Side-chain replacements in a minibinder against cyanoglobin

The target was cyanoglobin (hemoglobin-like protein HbN) from Actinomycetes.

Target sequence: MTDAADPTTTTPTTDDRPLYDRLGGLPVVTFLAKTLVQRAMLNPTIGHIWNHKTQSEVQEEITSFVEFLGEHWGGPHTYTGRDMATAHRGMGVTEEYWTALFDEIVTPAYAEFGLPEREAKEIDEFLRSFKDVVVGSPTFKDVLVANPEMDVLAGMESVGVHWPASRAAG

Starting binder sequence: MFDFKKFLRERFRPGVMPSREEMNEILRSIVDVFIEVGSDDEDYLRRKMAERRRDFKEMFGENPEAMEVLDRAITFLFSVFFGR

A model of the two together, with the target as the first chain:
Amino acid sequence: MTDAADPTTTTPTTDDRPLYDRLGGLPVVTFLAKTLVQRAMLNPTIGHIWNHKTQSEVQEEITSFVEFLGEHWGGPHTYTGRDMATAHRGMGVTEEYWTALFDEIVTPAYAEFGLPEREAKEIDEFLRSFKDVVVGSPTFKDVLVANPEMDVLAGMESVGVHWPASRAAG
Amino acid sequence: MFDFKKFLRERFRPGVMPSREEMNEILRSIVDVFIEVGSDDEDYLRRKMAERRRDFKEMFGENPEAMEVLDRAITFLFSVFFGR
């Protein structure tokens, strides 16, 4: 006897848990975040974006990404980092870079992780929803050219290049 | 004609960590070279940045944090201007 074949059963079983829980919580979200960042850094099209970052900063980025995904996917996380637009301002993310990210890294990861179709679609739609704030904003090159008097160090701090001795007179 | 070595020697003291404002002036001078050349001559920019790194190191090389900021800033600028 198979209840799945009986159209008179009441309602279809629907998993109404948050995406975070349906994925398997922190271990799965952490592994996904690490995999995406590490593969992006090795990608010949977009990996240069990470060239200026230390290993410690990459680990912090992965941790922040886990918090970001966890908060948005209904997990017990509070993301305290910059919004997506501010975090990517000046990085020069193009349509080509965006396409490479998804075609070469993100989409293959769904199959590799064995994500069910529903969860993979939800993740894909979520990640793609940031395209308009990540792609096509002025690059740091464009900002520098347009603002010849700007505070360069402040602009670089927004992409993670921090002046460690901010004391005025030392 | 801008002379980066002279600029450093006239405005800074060897071994004394630049203030945030002073480091911004140094980075502005580096950015100005990238803006002037743009994406036209990567080899020229790499040679010019190696020269400026050497001059910066003569002034601030005893401070590894200052060298790190310079190196990371130049690396970022090549990433943004040339995609590498």

All structures and outcomes below were computed, not measured, and real binding may differ from these predictions.

In the first step, the replacement I35P was predicted to weaken binding relative to the starting design. In the binder's second helix, I35 had rested against target L144 and V145, whereas proline touched target K141 instead. Proline lacks a backbone amide hydrogen and may have distorted the helix, which would fit the loss of the hydrogen bond from binder R28 to the target P148 backbone.

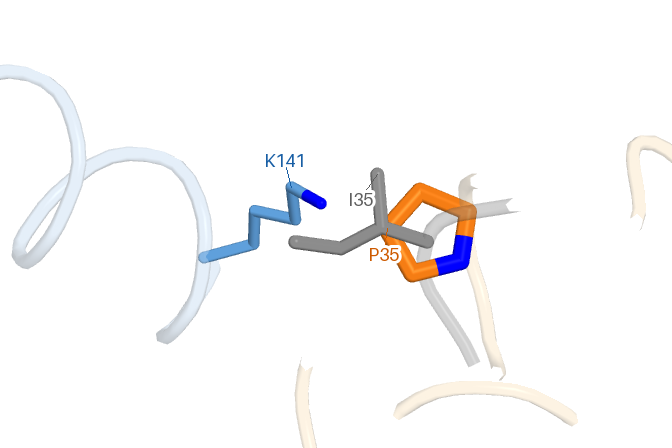
I35P near target K141, with the old binder laid onto the new pose; the old side chain is gray, the new one orange and target residues blue. Throughout, dashed lines are the polar contacts of just the one model drawn; the text counts only contacts that most of the models share.

V31F with F81I underperformed in silico. Binder V31, in the second helix, had contacted target L144 and V152, and the larger phenylalanine exchanged V152 for F140. Isoleucine at 81, in the fourth helix, still touched target K141, but binder A73 and L77 lost target M156. Either replacement could have shifted this hydrophobic packing.

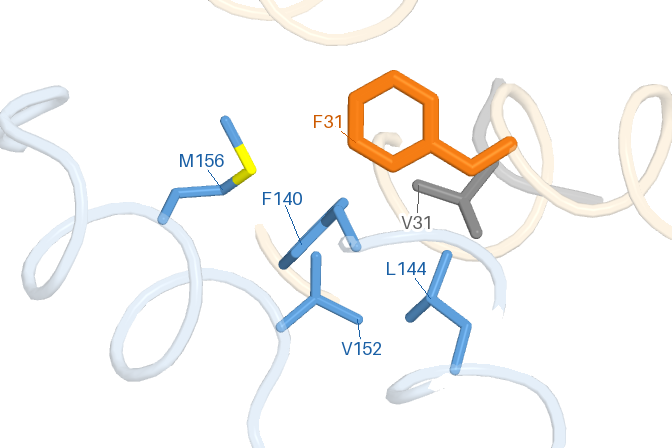
V31F beside target F140, L144, V152 and M156.

N24I with R72D scored far below the starting design, and no reliable pose emerged. Binder N24, in the second helix, had hydrogen-bonded to the backbone of target V152 and L153, which an isoleucine side chain cannot do. Binder R72, in the fourth helix, had formed a salt bridge with target E57, a residue likely to repel aspartate. The two effects could not be separated.

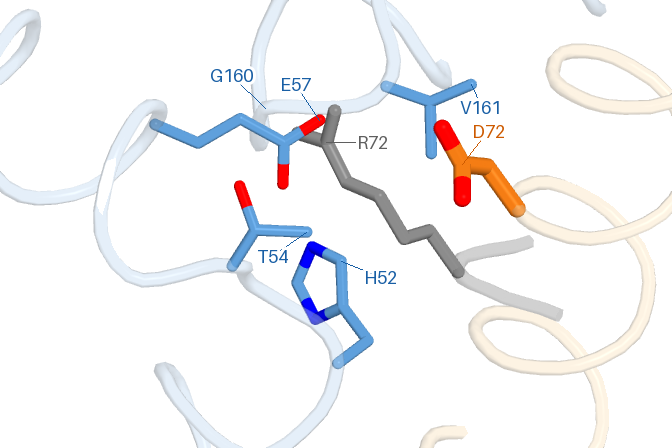
R72D with target H52, E57, G160 and V161.

R72Q was predicted to be neutral and was not retained. Glutamine replaced the salt bridge to target E57 with a hydrogen bond, and kept arginine's bond to the target H52 backbone and its contact with V161, though not its bond to the G160 backbone. A long, polar side chain apparently sufficed without a positive charge.

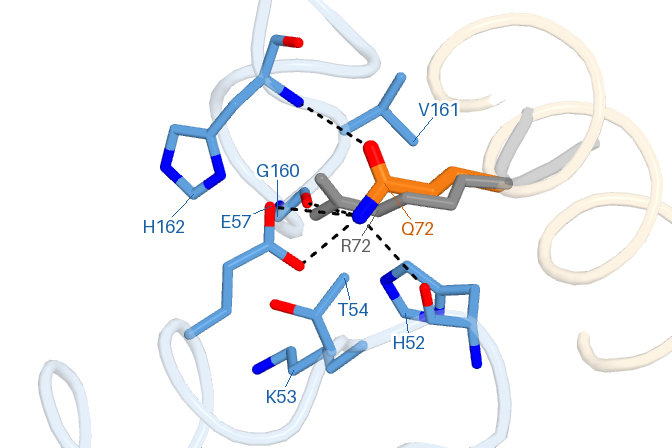
R72Q among target H52, E57, G160 and V161.

S39K scored level with the starting design, which was kept. Serine, in a binder loop, had hydrogen-bonded to target K141, whereas lysine only grazed it. That bond therefore seemed to contribute little.

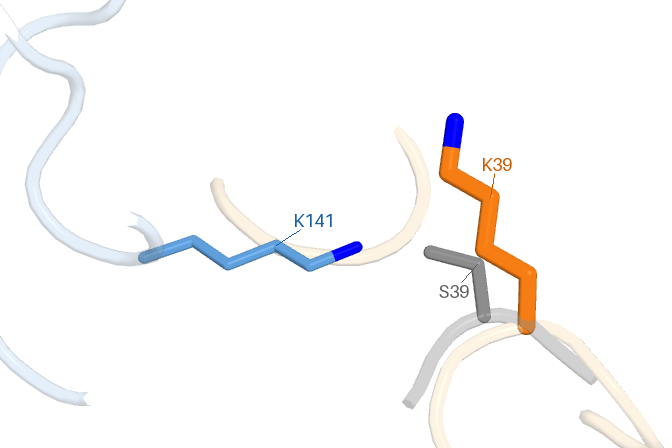
S39K next to target K141.

The replacement R72H was computed to be unfavorable. Like glutamine, histidine hydrogen-bonded to target E57 and the H52 backbone and touched V161, so its own contacts did not explain the decline. Binder P18, R20 and A66 lost contact with target W163, suggesting that the shorter, stiffer side chain altered how the binder sat.

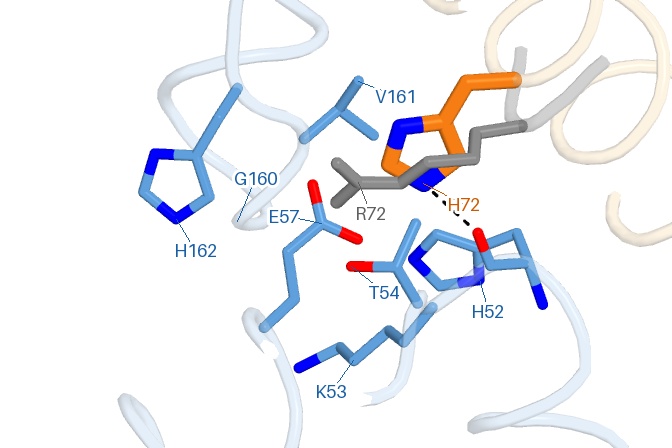
R72H among target H52, E57, G160 and V161.

S79D was predicted to be deleterious. Binder S79, in the fourth helix, had hydrogen-bonded to both the side chain and the backbone of target H48. Aspartate lost these bonds and only brushed target N51 and H52, plausibly because a carboxylate cannot donate a hydrogen bond as a hydroxyl does.

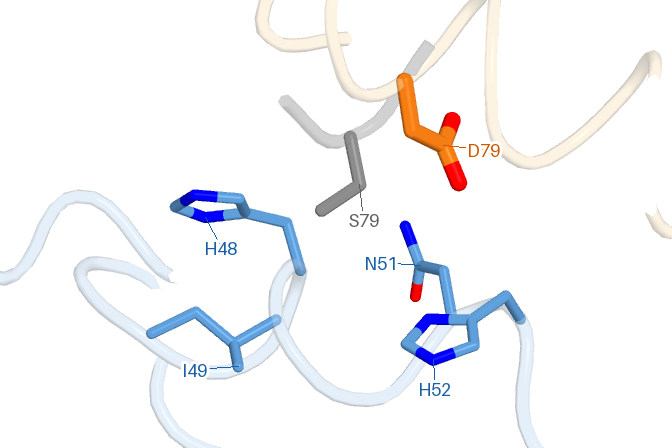
S79D near target H48, N51 and H52.

S79Y with F81M underperformed by a wide margin in silico and left the pose uncertain. Tyrosine may have been too bulky to reproduce serine's bonds with target H48, while methionine removed the aromatic ring that had lain against target K141. Either could have been responsible.

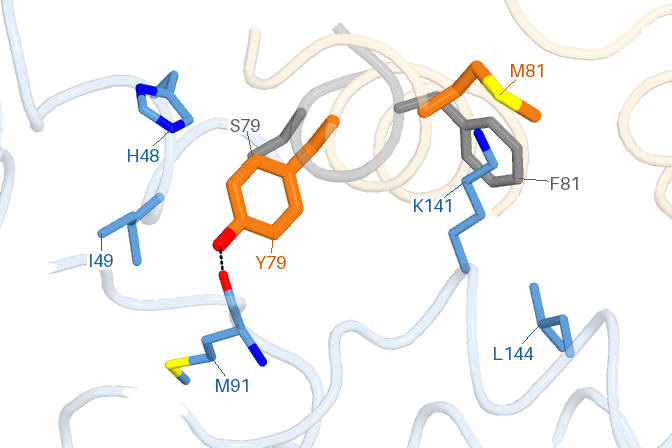
S79Y and F81M with target H48, I49, K141 and L144.

E22D outperformed the starting design in silico and was carried forward in the working design. Neither glutamate nor the shorter aspartate at this second-helix position touched the target consistently, so the contacts offered no explanation.

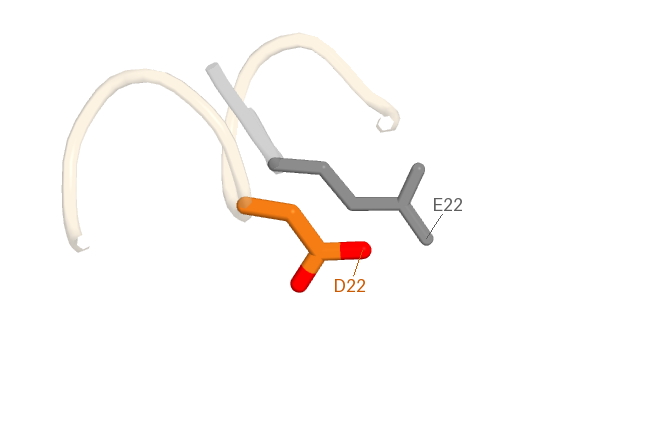
E22D, with no target residue close enough to be drawn.

I35V with V80A scored about the same as the working design and was set aside. Valine at 35 only skimmed target L144 and V145. Alanine at 80, in the fourth helix, gave up valine's packing against target F140 and K141, retaining just a faint contact with F140. Binder L77 gained contact with F140, which may have compensated for the smaller side chains.

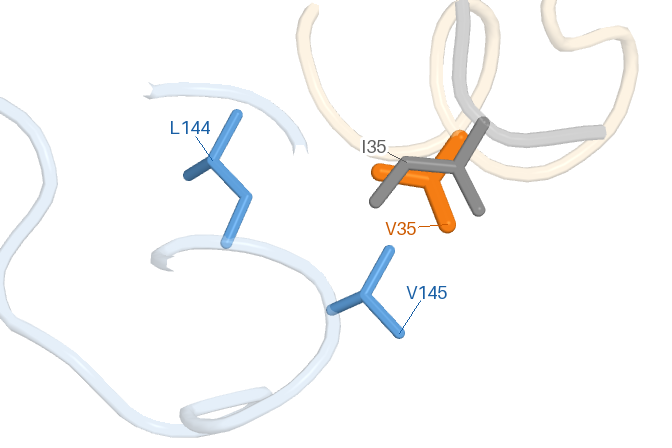
I35V beside target L144 and V145.

F76L with F81L was predicted to weaken binding. Binder F76, in the fourth helix, had nestled among target H52, F140, M156 and V159, and leucine kept these contacts except for M156. Leucine at 81 scarcely reached target K141. Thinner packing at either site could have accounted for the result.

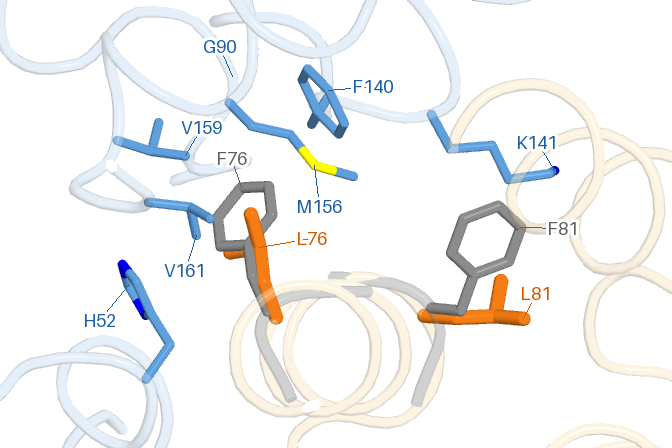
F76L and F81L with target H52, F140, K141, M156 and V159.

F76S was computed to be strongly unfavorable, and the binder could not be placed with confidence. A small, polar serine presumably left the largely hydrophobic site formed by target H52, F140, M156 and V159 unfilled.

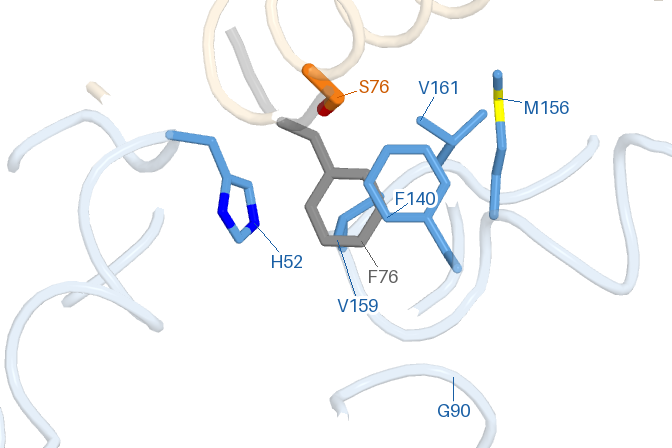
F76S among target H52, F140, M156 and V159.

P18S with A73N scored below the working design. Proline, in a binder loop, had lightly touched target W163, whereas serine made no lasting contact, and binder M17 and R20 also lost W163. Asparagine at 73, in the fourth helix, still contacted target M156. A looser loop or a polar amide beside methionine may have carried the cost.

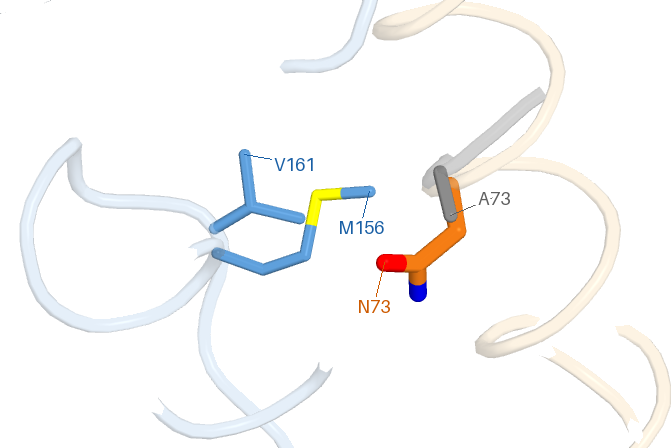
A73N near target M156 and V161.

T75I with F76V was predicted to strengthen binding, and both joined E22D in the working design. Isoleucine lay against target N51 and H52 as threonine had, and valine preserved phenylalanine's contacts with target H52, F140, M156 and V159. Binder L27 gained target V152, although R72 lost its bonds to the target backbone. A more hydrophobic side chain at 75 or a more compact one at 76 may have improved the fit, but neither was tested alone.

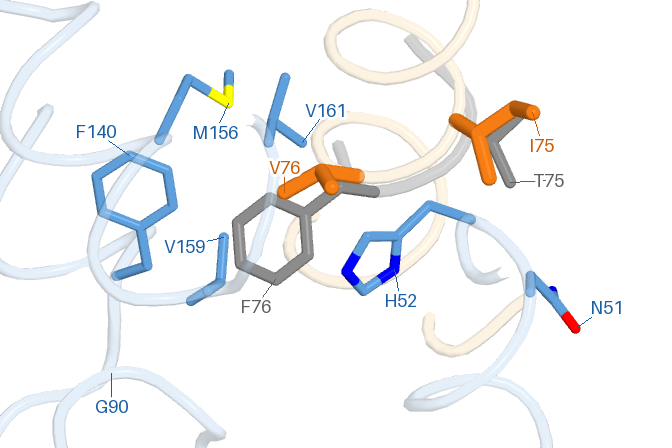
T75I and F76V with target N51, H52, F140, M156 and V159.

F81I was predicted to be strongly deleterious. Isoleucine still contacted target K141, but binder V80 lost K141, L77 moved from target M156 to F140, and S79 lost its bond to the target H48 side chain. Made alone, this replacement suggested that the flat phenylalanine ring both suited the long lysine side chain and held the end of the fourth helix in position.

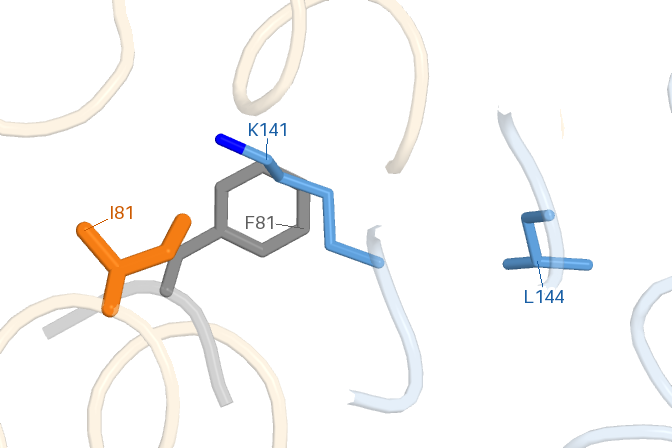
F81I beside target K141 and L144.

V76I with F81L scored far below the working design. Isoleucine at 76 kept target H52 and F140 but lost M156 and V159, and leucine at 81 again made only marginal contact with target K141. Because the ring at 81 was also removed, the decline could not be assigned to position 76.

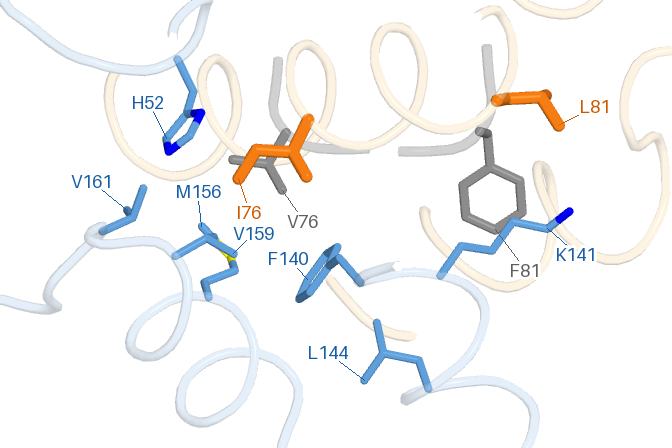
V76I and F81L with target H52, F140, K141, M156 and V159.

R20K underperformed the working design in silico. Lysine at this second-helix position retained arginine's packing against target L153 and W163 but lost the salt bridge to D151. Positive charge alone seemed insufficient, perhaps because the pairing needed the reach and breadth of the guanidinium group.

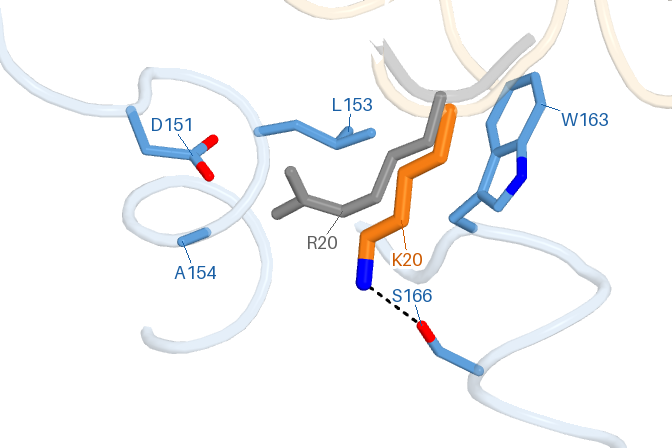
R20K with target D151, L153 and W163.

L77K with V80D was computed to be highly unfavorable and gave no dependable pose. In the fourth helix, L77 had contacted target M156, and V80 had contacted target F140 and K141. Burying charges against this mostly nonpolar surface was probably costly, though the share of each replacement was unknown.

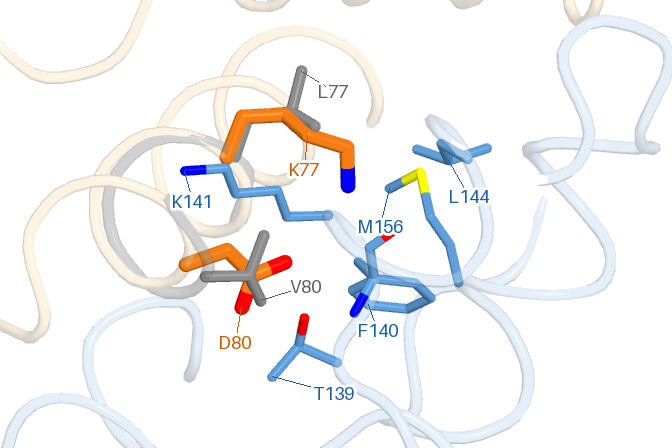
L77K and V80D with target F140, K141 and M156.

The best design overall carried E22D, T75I and F76V. It had a confidently modelled interface and scored far above the starting design.

Final binder sequence: MFDFKKFLRERFRPGVMPSREDMNEILRSIVDVFIEVGSDDEDYLRRKMAERRRDFKEMFGENPEAMEVLDRAIIVLFSVFFGR

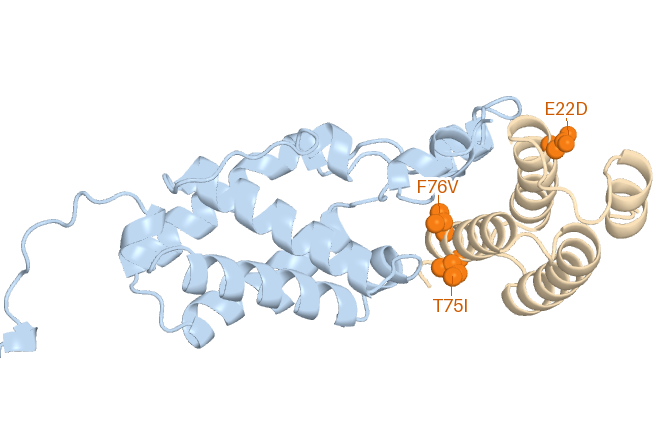
The final complex, with the target in pale blue, the binder in pale orange and side chains that differ from the start as orange spheres.

Overall, the predictions favored a fourth helix that presented nonpolar side chains to target H52, F140, K141, M156 and V159. The best combination had isoleucine at binder position 75, valine at 76, leucine at 77, valine at 80 and phenylalanine at 81, and every design lacking that phenylalanine scored lower. In the second helix, binder M23, L27, V31 and I35 covered target L144, V145, V152, L153 and W163, with N24 bonding to the target backbone, although their individual contributions were largely untested.

Around this core, the predictions favored arginine at binder position 20 for target D151, serine at 79 for target H48, and arginine or glutamine at 72 for target E57. Aspartate was preferred to glutamate at 22 for no evident reason, while lysine at 39 and the pairing of valine at 35 with alanine at 80 were tolerated. The replacements to avoid, by these predictions, were proline at 35, serine at 76, lysine at 20, histidine at 72, aspartate at 79, loss of the ring at 81, and charges introduced together at 77 and 80.